# Antibody Fv substitutions against a polyketide cyclase

The target was a polyketide cyclase from Ectothiorhodospiraceae: MVKTSATAMIRRPTPVVFSFVVDDFVHNYPRWSPEVKSLKPLSEGPLVKGWRGRQMRVDQGRRTTTDFEVVALEPHEHIGFQGVKDPYYIDFWFTAEGDGITRLTFRFELGQLGLAFRPFEKLITHAVQTGVDRVARNLKQLVESETPDPARAPSGEQ

The starting Fv, numbered sequentially along each chain, was: VH: EVQLVESGAEVKKPGSSVKVSCKASGGTFKYFAISWVRQAPGQGLEWMGRIIIIINQARYAQKFQGRVTITADESTSTAYMELSSLRSEDTAVYYCARVDLTGKIPALQYWGQGTTVTVSS VL: QSALTQPASVSGSLGQSVTISCTGTSSNVGGEYGVSWYQQHPGKAPNLMIYDTDPPSGVSNRFSGSKSGNTASLTISGLQAEDEADYYCSSLDSNLDYVFGGGTKLTVL

Here is the predicted structure of the unmutated complex.
Amino acid sequence: MVKTSATAMIRRPTPVVFSFVVDDFVHNYPRWSPEVKSLKPLSEGPLVKGWRGRQMRVDQGRRTTTDFEVVALEPHEHIGFQGVKDPYYIDFWFTAEGDGITRLTFRFELGQLGLAFRPFEKLITHAVQTGVDRVARNLKQLVESETPDPARAPSGEQ
Amino acid sequence: EVQLVESGAEVKKPGSSVKVSCKASGGTFKYFAISWVRQAPGQGLEWMGRIIIIINQARYAQKFQGRVTITADESTSTAYMELSSLRSEDTAVYYCARVDLTGKIPALQYWGQGTTVTVSS
Amino acid sequence: QSALTQPASVSGSLGQSVTISCTGTSSNVGGEYGVSWYQQHPGKAPNLMIYDTDPPSGVSNRFSGSKSGNTASLTISGLQAEDEADYYCSSLDSNLDYVFGGGTKLTVL
């Protein structure tokens, strides 16, 4: 199983980070993952467990169209996605670190490689990890540049 | 039924390029690694490179680096090998061969029928 | 200039056994991956006969493989006329690149 994760320390409170990722998902997903060229909700309303979307991605020239489903949602703590026809898993974990800082953990998992292919699994994991690291960096950059942070008022106050 | 079907024979002039196709059936294409192996007349098998479909990553044997490009199209389950700056020593049969990364055998289990490329003087 | 060394030819009589050697390095044959063996009849694509020690499904168990250090061997028992062909060894190297031997012509007498 290919297992990858990355962590970002985002200088915003957990509800702000969660809202950017989850409440505004349809608008923001293509922005932290520019590989997403088309994103269509297949369910009405906000993200809830069972919500489905359809995405078309181009990853280094690889064009795919896939459906995915929200399989876990814990407000301000966690959202999980699973591919509908393809056994991949995505998780966002949001952990308060104090001082208006959120530790965002992004995890991607892909299964179904044979045991004899462990060396190829390492190669694929390395390639996937590069993209996972970029997502974490992009999310930090976007959230910090585009959301207010009352905990980070300008130092001229004191 | 697992099959790899290659495009037809080609006659090329020196300095031109050739692009050979390999259509795969059976199994799930994105879980394939597809290699290209050539064989000059009376000679042995020579690995040219491979593509790992699920990450769209190609790797080439050093001898062919800079002249070969291997790509894939998941919508048609087809891999391609393009060899540029052709010379007479590139006259060979070009095979595609595949490995299913979800399977048990990390060897080239299934082969195309071969594509004869002749580079005329 | 094959990466792996095989004898140019071997021969054996009907019903007997023959062994074909394949010598490489610690980065390929001597590494962690099994050696594969391919049979090729004239005008045909190669056919996988052995990965590591055993034939894949649909291939006779008259074919077997072994490895010691940097040398692998293909053994064909109970030789039949249709075994007359070219045989290639191959291995994944430490870069996950396939490397091939130069081939061995088997003649059945």
């Amino acid at each position: 199983m290919v297992k990858t994760s990355a962590t970002a320390m985002i200088r915003r409170p957990t509800p702000v980070v969660f809202s950017f990722v989850v409440d505004d998902f349809v608008h923001n997903y293509p922005r932290w993952s520019p590989e997403v060229k088309s994103l269509k909700p297949l369910s009405e309303g906000p993200l809830v467990k069972g919500w489905r979307g359809r995405q078309m991605r181009v990853d280094q020239g690889r064009r795919t169209t896939t459906d995915f489903e929200v399989v876990a949602l814990e407000p301000h703590e966690h959202i999980g996605f699973q591919g509908v026809k393809d056994p991949y898993y995505i998780d966002f974990w949001f952990t308060a670190e104090g001082d208006g800082i959120t530790r965002l953990t992004f995890r991607f998992e892909l299964g179904q490689l044979g045991l004899a292919f462990r060396p190829f699994e390492k190669l694929i994991t390395h390639a996937v990890q590069t993209g996972v690291d970029r997502v974490a960096r992009n999310l930090k950059q976007l959230v910090e540049s585009e959301t207010p942070d009352p905990a980070r008022a300008p130092s001229g106050e004191q | 039924e697992v099959q790899l079907v290659e495009s037809g024979a080609e006659v090329k002039k020196p300095g031109s390029s050739v692009k050979v196709s390999c259509k795969a059936s059976g199994g799930t294409f994105k879980y394939f690694a597809i290699s290209w192996v050539r064989q000059a007349p009376g000679q042995g098998l020579e690995w040219m490179g491979r593509i790992i479909i699920i990450i769209n990553q190609a790797r080439y044997a050093q001898k062919f680096q800079g002249r070969v490009t291997i790509t894939a199209d998941e919508s048609t389950s087809t891999a391609y090998m393009e060899l540029s700056s052709l010379r007479s020593e590139d006259t060979a049969v070009y095979y595609c061969a595949r490995v299913d990364l979800t399977g048990k055998i990390p060897a080239l289990q299934y082969w195309g029928q071969g594509t004869t490329v002749t580079v005329s003087s | 200039q094959s990466a792996l060394t095989q004898p140019a030819s071997v021969s054996g009589s009907l019903g007997q056994s023959v062994t074909i050697s394949c010598t490489g390095t610690s980065s390929n044959v001597g590494g962690e991956y099994g050696v594969s063996w391919y049979q090729q009849h004239p005008g045909k694509a190669p056919n996988l006969m052995i990965y590591d020690t055993d034939p894949p499904s649909g291939v006779s168990n008259r074919f077997s493989g072994s490895k010691s250090g940097n040398t692998a061997s293909l053994t064909i028992s109970g030789l039949q006329a249709e075994d007359e062909a070219d045989y290639y060894c191959s291995s994944l190297d430490s870069n996950l690149d396939y490397v091939f031997g130069g081939g061995t012509k088997l003649t059945v007498l």

Every structure and binding outcome described here came from computational prediction, and none was measured.

## The VH loops and their VL neighbours

In the first trial, VH Ile53→Pro + VH Ile55→Val was predicted to lose a great deal of affinity relative to the starting design, our first incumbent. In CDR-H2, Pro53 turned a glancing contact with target Arg62 into a backbone hydrogen bond, while Val55 still met target Ile124 and Ala127. Those contacts did not explain the loss, although proline may have strained the loop, or valine filled its space less well.

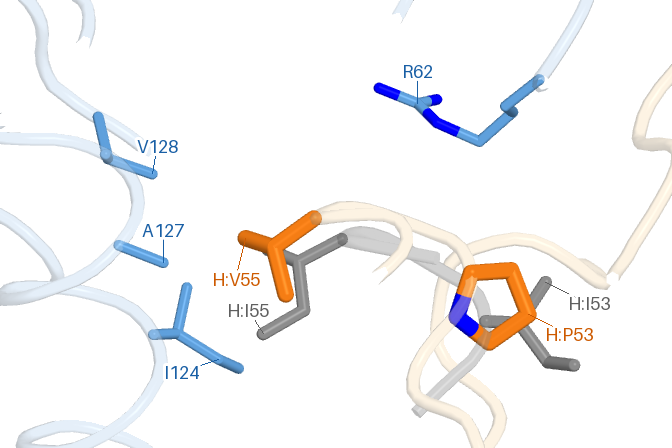
VH Ile53→Pro + VH Ile55→Val near target Arg62, Ile124 and Ala127, with old side chains gray, new ones orange and target residues blue. Dashes in these pictures mark polar contacts in a single prediction; the text goes by what most predictions agree on, which may be fewer bonds.

Next came VH Leu101→Phe + VH Ile105→Pro + VL Tyr33→Phe, and the predicted outcome was a steep decline. In CDR-H3, Leu101 had formed a backbone hydrogen bond with target Gly114 and rested against Phe117 and Phe120, while Ile105 only grazed the target. VL Tyr33, in CDR-L1, had leaned on target Pro119. The variant could not be placed reliably, leaving no new contacts to compare.

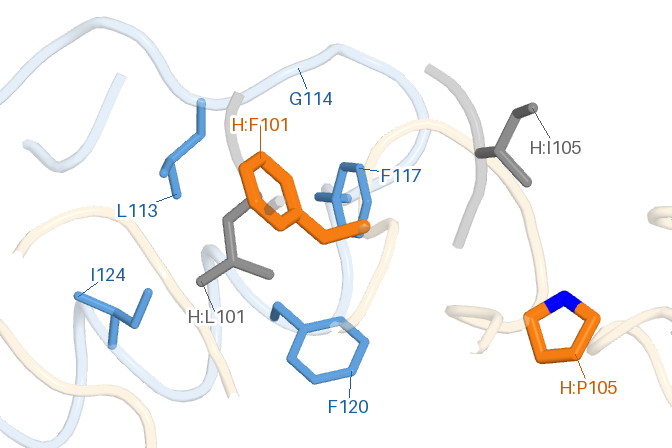
VH Leu101→Phe + VH Ile105→Pro laid onto the earlier design's pose, near target Gly114, Phe117 and Phe120.

With VH Ile53→Leu + VH Gly103→Glu, modelled recognition improved, and this became the incumbent. Leu53 made a backbone hydrogen bond to target Arg62. In CDR-H3, where glycine had hardly reached the target, Glu103 bonded backbone to backbone with target Leu115 and Ala116. Nearby contacts shifted away from target Phe117 and toward Pro119. Replacing a flexible glycine may have steadied the loop, though the two substitutions were not separated.

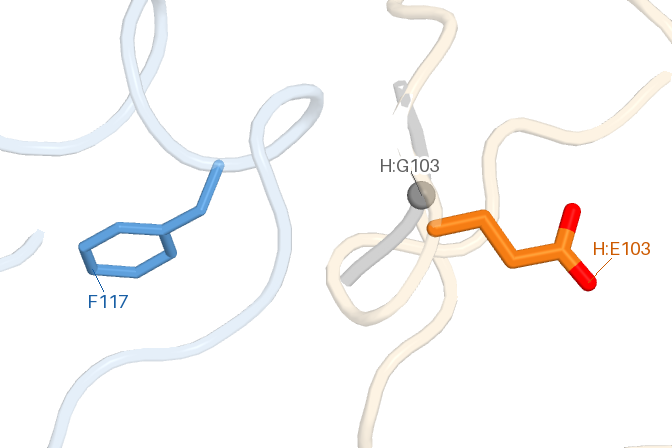
VH Gly103→Glu beside target Phe117.

Computed binding strength for VH Tyr31→Asn + VH Asp100→Tyr + VL Leu96→Ile seemed far lower than for the incumbent. Tyr31, in CDR-H1, had hydrogen-bonded to target Asp86 and lain against Leu113, whereas asparagine held no lasting contact. VH position 100 stayed marginal, and VL Ile96, in CDR-L3, kept leucine's partners. The missing ring was therefore the likeliest cause.

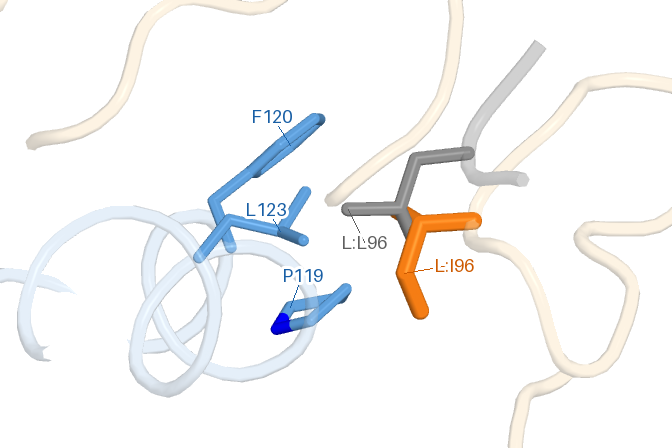
VL Leu96→Ile with target Pro119, Phe120 and Leu123.

For VH Tyr31→Phe + VL Tyr33→Trp, the predicted verdict was inconsequential, so the incumbent stayed. VH Phe31 gave up the hydrogen bond to target Asp86 but added Pro87 and Leu110 to its Leu113 contact. VL Trp33 covered target Arg118 as well as Pro119. Extra nonpolar contact may have roughly repaid the lost bond.

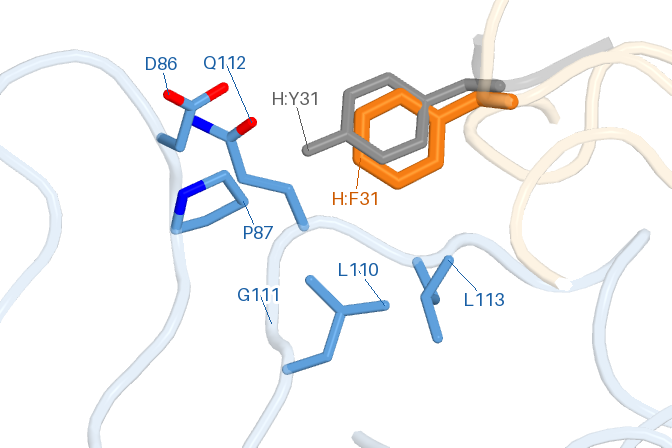
VH Tyr31→Phe among target Asp86, Pro87, Leu110 and Leu113.

The VH Lys30→Phe + VH Thr102→Leu variant was expected to lose affinity. In CDR-H1, Lys30 had formed a salt bridge with target Asp86, and phenylalanine settled instead against Tyr88 and Leu110. VH Leu102 firmed up a faint contact with target Leu113, but VH Tyr31 lost its own bond to Asp86, and VH Leu101 left target Phe117. The new hydrophobic contacts apparently could not cover those losses.

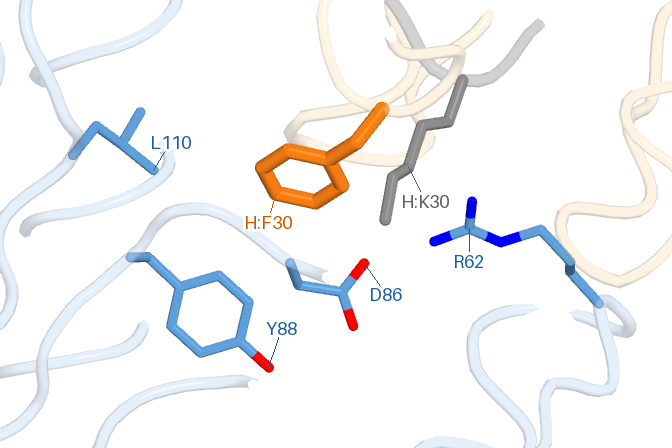
VH Lys30→Phe near target Arg62, Asp86, Tyr88 and Leu110.

The binder then received VH Leu101→Phe + VH Lys104→Pro, with essentially no change in predicted binding. Phe101 kept leucine's backbone bond and both aromatic partners, and also reached target Ile124. Pro104 loosened lysine's contact with target Leu115. Since phenylalanine seemed tolerable here, the second trial's decline more plausibly involved VH Pro105 or VL Phe33.

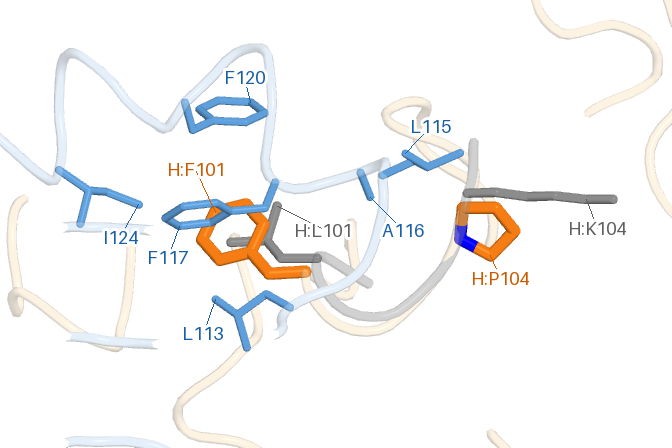
VH Leu101→Phe + VH Lys104→Pro with target Leu115, Phe117, Phe120 and Ile124.

In the VH Lys30→Tyr + VH Leu101→Phe variant, modelled recognition about equalled the incumbent's. Tyr30 exchanged the salt bridge to target Asp86 for contact with Arg62, and Phe101 again added target Ile124. So the salt bridge appeared replaceable, at least when other contacts were gained.

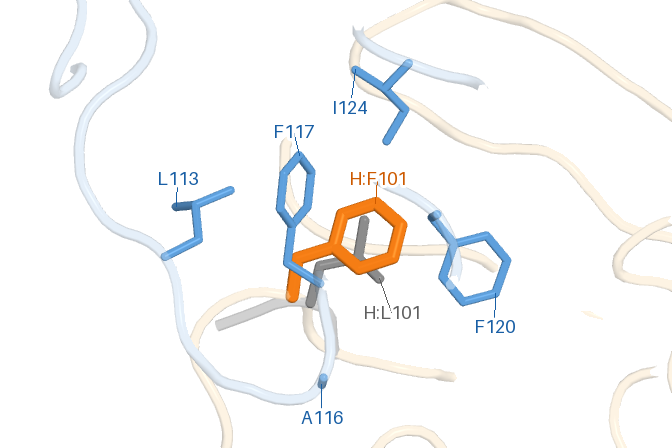
VH Leu101→Phe beside target Phe117, Phe120 and Ile124.

Predicted binding strength for VH Gln57→Leu + VH Ile105→Tyr looked level with the incumbent. In CDR-H2, Leu57 sat against target Leu123, which glutamine had only brushed, while Tyr105 stayed as peripheral as isoleucine. Meanwhile VL Leu96 lost target Leu123, and VH Tyr31 traded its hydrogen bond for nonpolar contacts. The interface seemed to have rearranged without net benefit.

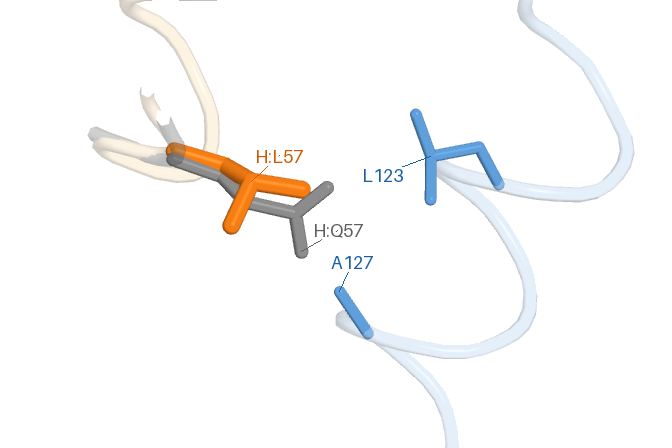
VH Gln57→Leu near target Leu123 and Ala127.

## Around the target's helical face

The computed verdict on VH Tyr31→Val + VH Ile52→Trp was strongly detrimental. Tyr31 had engaged target Asp86 and Leu113, and Ile52, in CDR-H2, had fitted against target Phe120 and Ile124. No dependable binding arrangement emerged for the variant. Tryptophan may have crowded the helical face, valine may have been too small to replace the ring, or both.

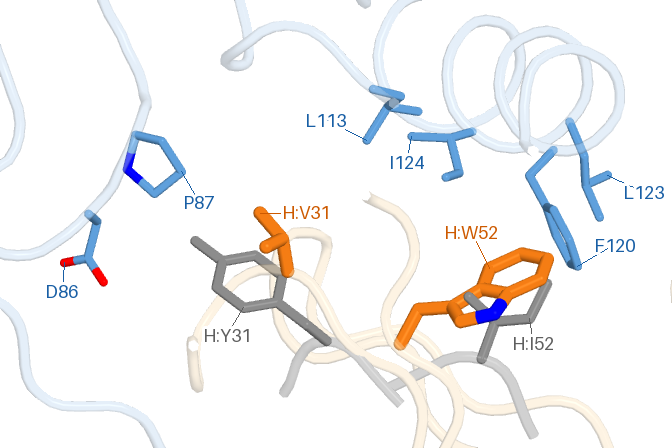
VH Tyr31→Val + VH Ile52→Trp with target Asp86, Leu113, Phe120 and Ile124.

VH Ile55→Val + VH Lys104→Pro was predicted to cost affinity. Val55 still touched target Ile124 and Ala127, and Pro104 still touched target Leu115, so the contacts offered little explanation. But valine had now appeared in two declines, while this proline had also appeared in a neutral trial. That hinted that isoleucine's extra carbon mattered.

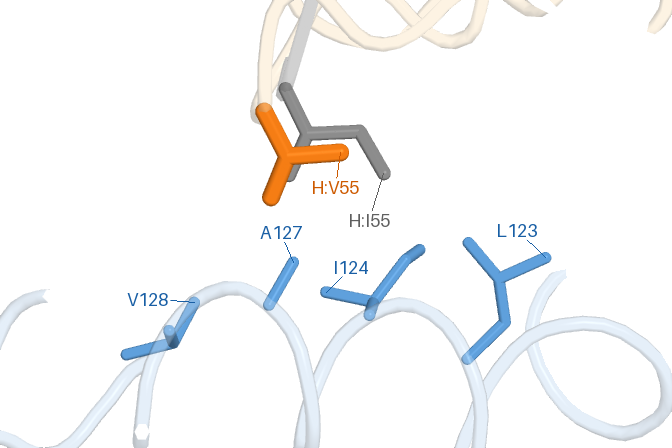
VH Ile55→Val near target Leu123, Ile124, Ala127 and Val128.

The next change was VL Pro56→Leu + VL Leu92→Ile + VL Leu96→Ala, and the predicted outcome was an improvement, so all three entered the incumbent. Position 56, in CDR-L2, had no persistent target contact before or after. In CDR-L3, Ile92 retained target Pro119 and Phe120, while Ala96 kept Phe120 but released Pro119 and Leu123.

How could a smaller residue fit into a predicted gain? VH Ala33 and VH Val99 now reached target Phe120 as VH Arg50 withdrew, and VH Ile52 picked up target Leu123. Trimming VL may have let the helix settle differently between the chains, although no substitution was tested alone.

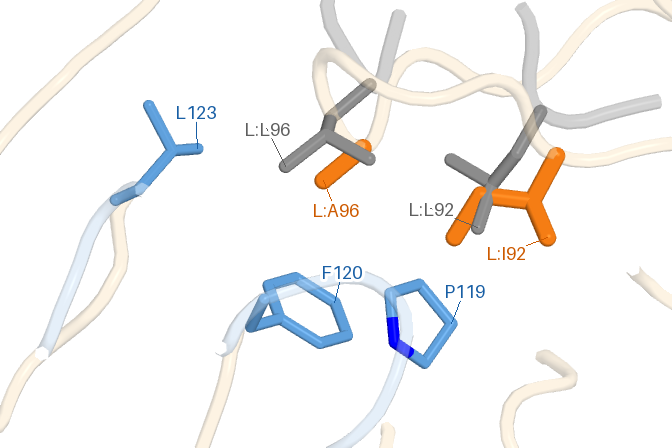
VL Leu92→Ile + VL Leu96→Ala with target Pro119, Phe120 and Leu123.

## The loops flanking the helical face

With VH Tyr31→Ile + VH Ile54→Gln + VL Tyr33→Trp, modelled recognition was far poorer than in the new incumbent. VH Ile31 lost tyrosine's contacts with target Pro87 and Leu113. VH Gln54 lost both the backbone bond to target Arg62 and the hydrophobic contact with Ile124. VL Trp33 stayed against target Arg118 and Pro119, but lacked the hydrogen bond that tyrosine now made to the Arg118 backbone. Any of these losses could have contributed.

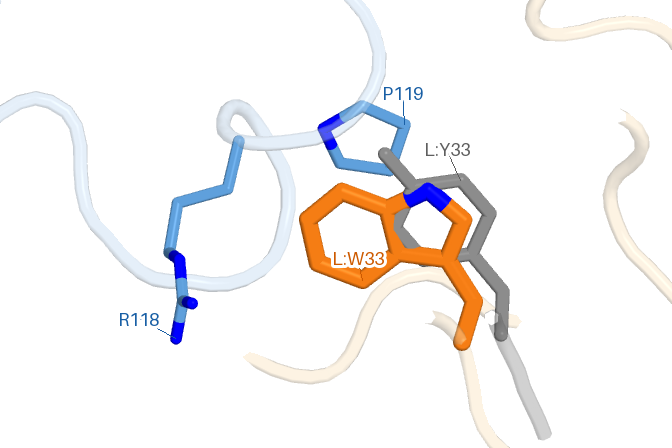
VL Tyr33→Trp beside target Arg118 and Pro119.

Computed binding strength for VH Glu103→Lys + VL Tyr33→Arg seemed lower than for the incumbent. VH Lys103 preserved the backbone bonds to target Leu115 and Ala116 despite the reversed charge. VL Arg33, however, lost tyrosine's hold on target Arg118 and only skimmed Pro119, perhaps because the two arginines repelled each other. Farther away, VH Ile54 also lost its bond to target Arg62.

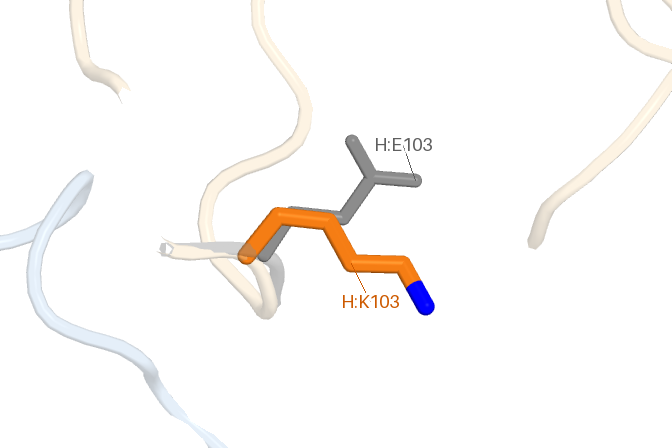
VH Glu103→Lys, with no target residue close enough to be drawn.

For VH Tyr31→Phe + VH Leu53→Ile, the predicted verdict was beneficial, and the pair was carried forward. Phe31 added target Leu110 to Pro87 and Leu113. Ile53, the starting residue restored, kept the backbone bond to target Arg62, against which VH Glu74 now also rested. Recall that Phe31 had earlier been part of a neutral trial. This time tyrosine had no bond to target Asp86 to surrender, which may explain the difference, though the accompanying substitution differed too.

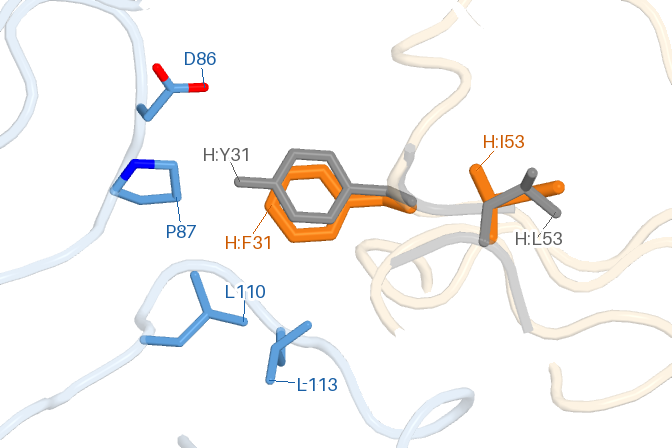
VH Tyr31→Phe + VH Leu53→Ile with target Asp86, Pro87, Leu110 and Leu113.

The VH Leu101→Trp + VH Ile105→Trp variant was expected to lose affinity against that incumbent. Trp101 kept target Gly114 and Phe117 but abandoned Phe120 for Leu110, Gln112 and Leu113, adding a hydrogen bond to the Gln112 backbone. VH Phe31 lost target Leu110 and Leu113 in turn, while Trp105 remained at the fringe. The large indole at 101 seemed to compete for a surface that the binder already covered.

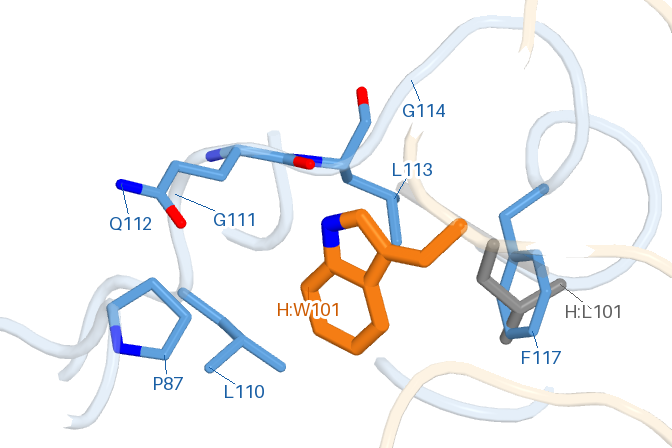
VH Leu101→Trp among target Leu110, Gln112, Leu113, Gly114 and Phe117.

## The interface as a whole

The best design carried VH Tyr31→Phe + VH Gly103→Glu + VL Pro56→Leu + VL Leu92→Ile + VL Leu96→Ala. It was predicted to bind far better than the start, with a confidently modelled interface.

Its sequence was: VH: EVQLVESGAEVKKPGSSVKVSCKASGGTFKFFAISWVRQAPGQGLEWMGRIIIIINQARYAQKFQGRVTITADESTSTAYMELSSLRSEDTAVYYCARVDLTEKIPALQYWGQGTTVTVSS VL: QSALTQPASVSGSLGQSVTISCTGTSSNVGGEYGVSWYQQHPGKAPNLMIYDTDPLSGVSNRFSGSKSGNTASLTISGLQAEDEADYYCSSIDSNADYVFGGGTKLTVL

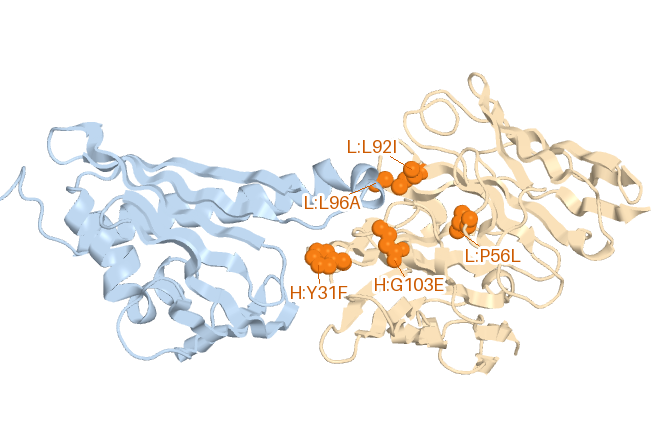
The whole final complex, with the target pale blue, the binder pale orange and side chains that differ from the start as orange spheres.

So what did this target want? The predictions favored closely fitted nonpolar side chains around target Phe120, supplied by VH Ala33, Ile52, Val99 and Leu101 with VL Ile92 and a small VL Ala96. VH Ile55 extended that cover to target Ile124 and Ala127. They also favored aromatic rings on the flanks: phenylalanine at VH 31 for target Pro87, Leu110 and Leu113, and tyrosine at VL 33 for target Arg118 and Pro119.

The favored polar contacts relied heavily on backbone. VH Leu101 and Glu103 paired with target Gly114 through Ala116, VH Ile53 and Ile54 bonded to target Arg62, and VH Asn56 to the backbone of target Gln60. Salt bridges joined VH Glu74 to target Arg62 and VH Lys30 to target Asp86, the latter apparently replaceable.

Because substitutions came in groups, the cautions remained inferences. The predictions disfavored variants with nonaromatic residues at VH 31, tryptophan at VH 52 or 101, proline at VH 53 or 105, glutamine at VH 54, valine at VH 55, or arginine at VL 33. They favored preserving the backbone bonds and the hydrophobic fit over simply adding bulk.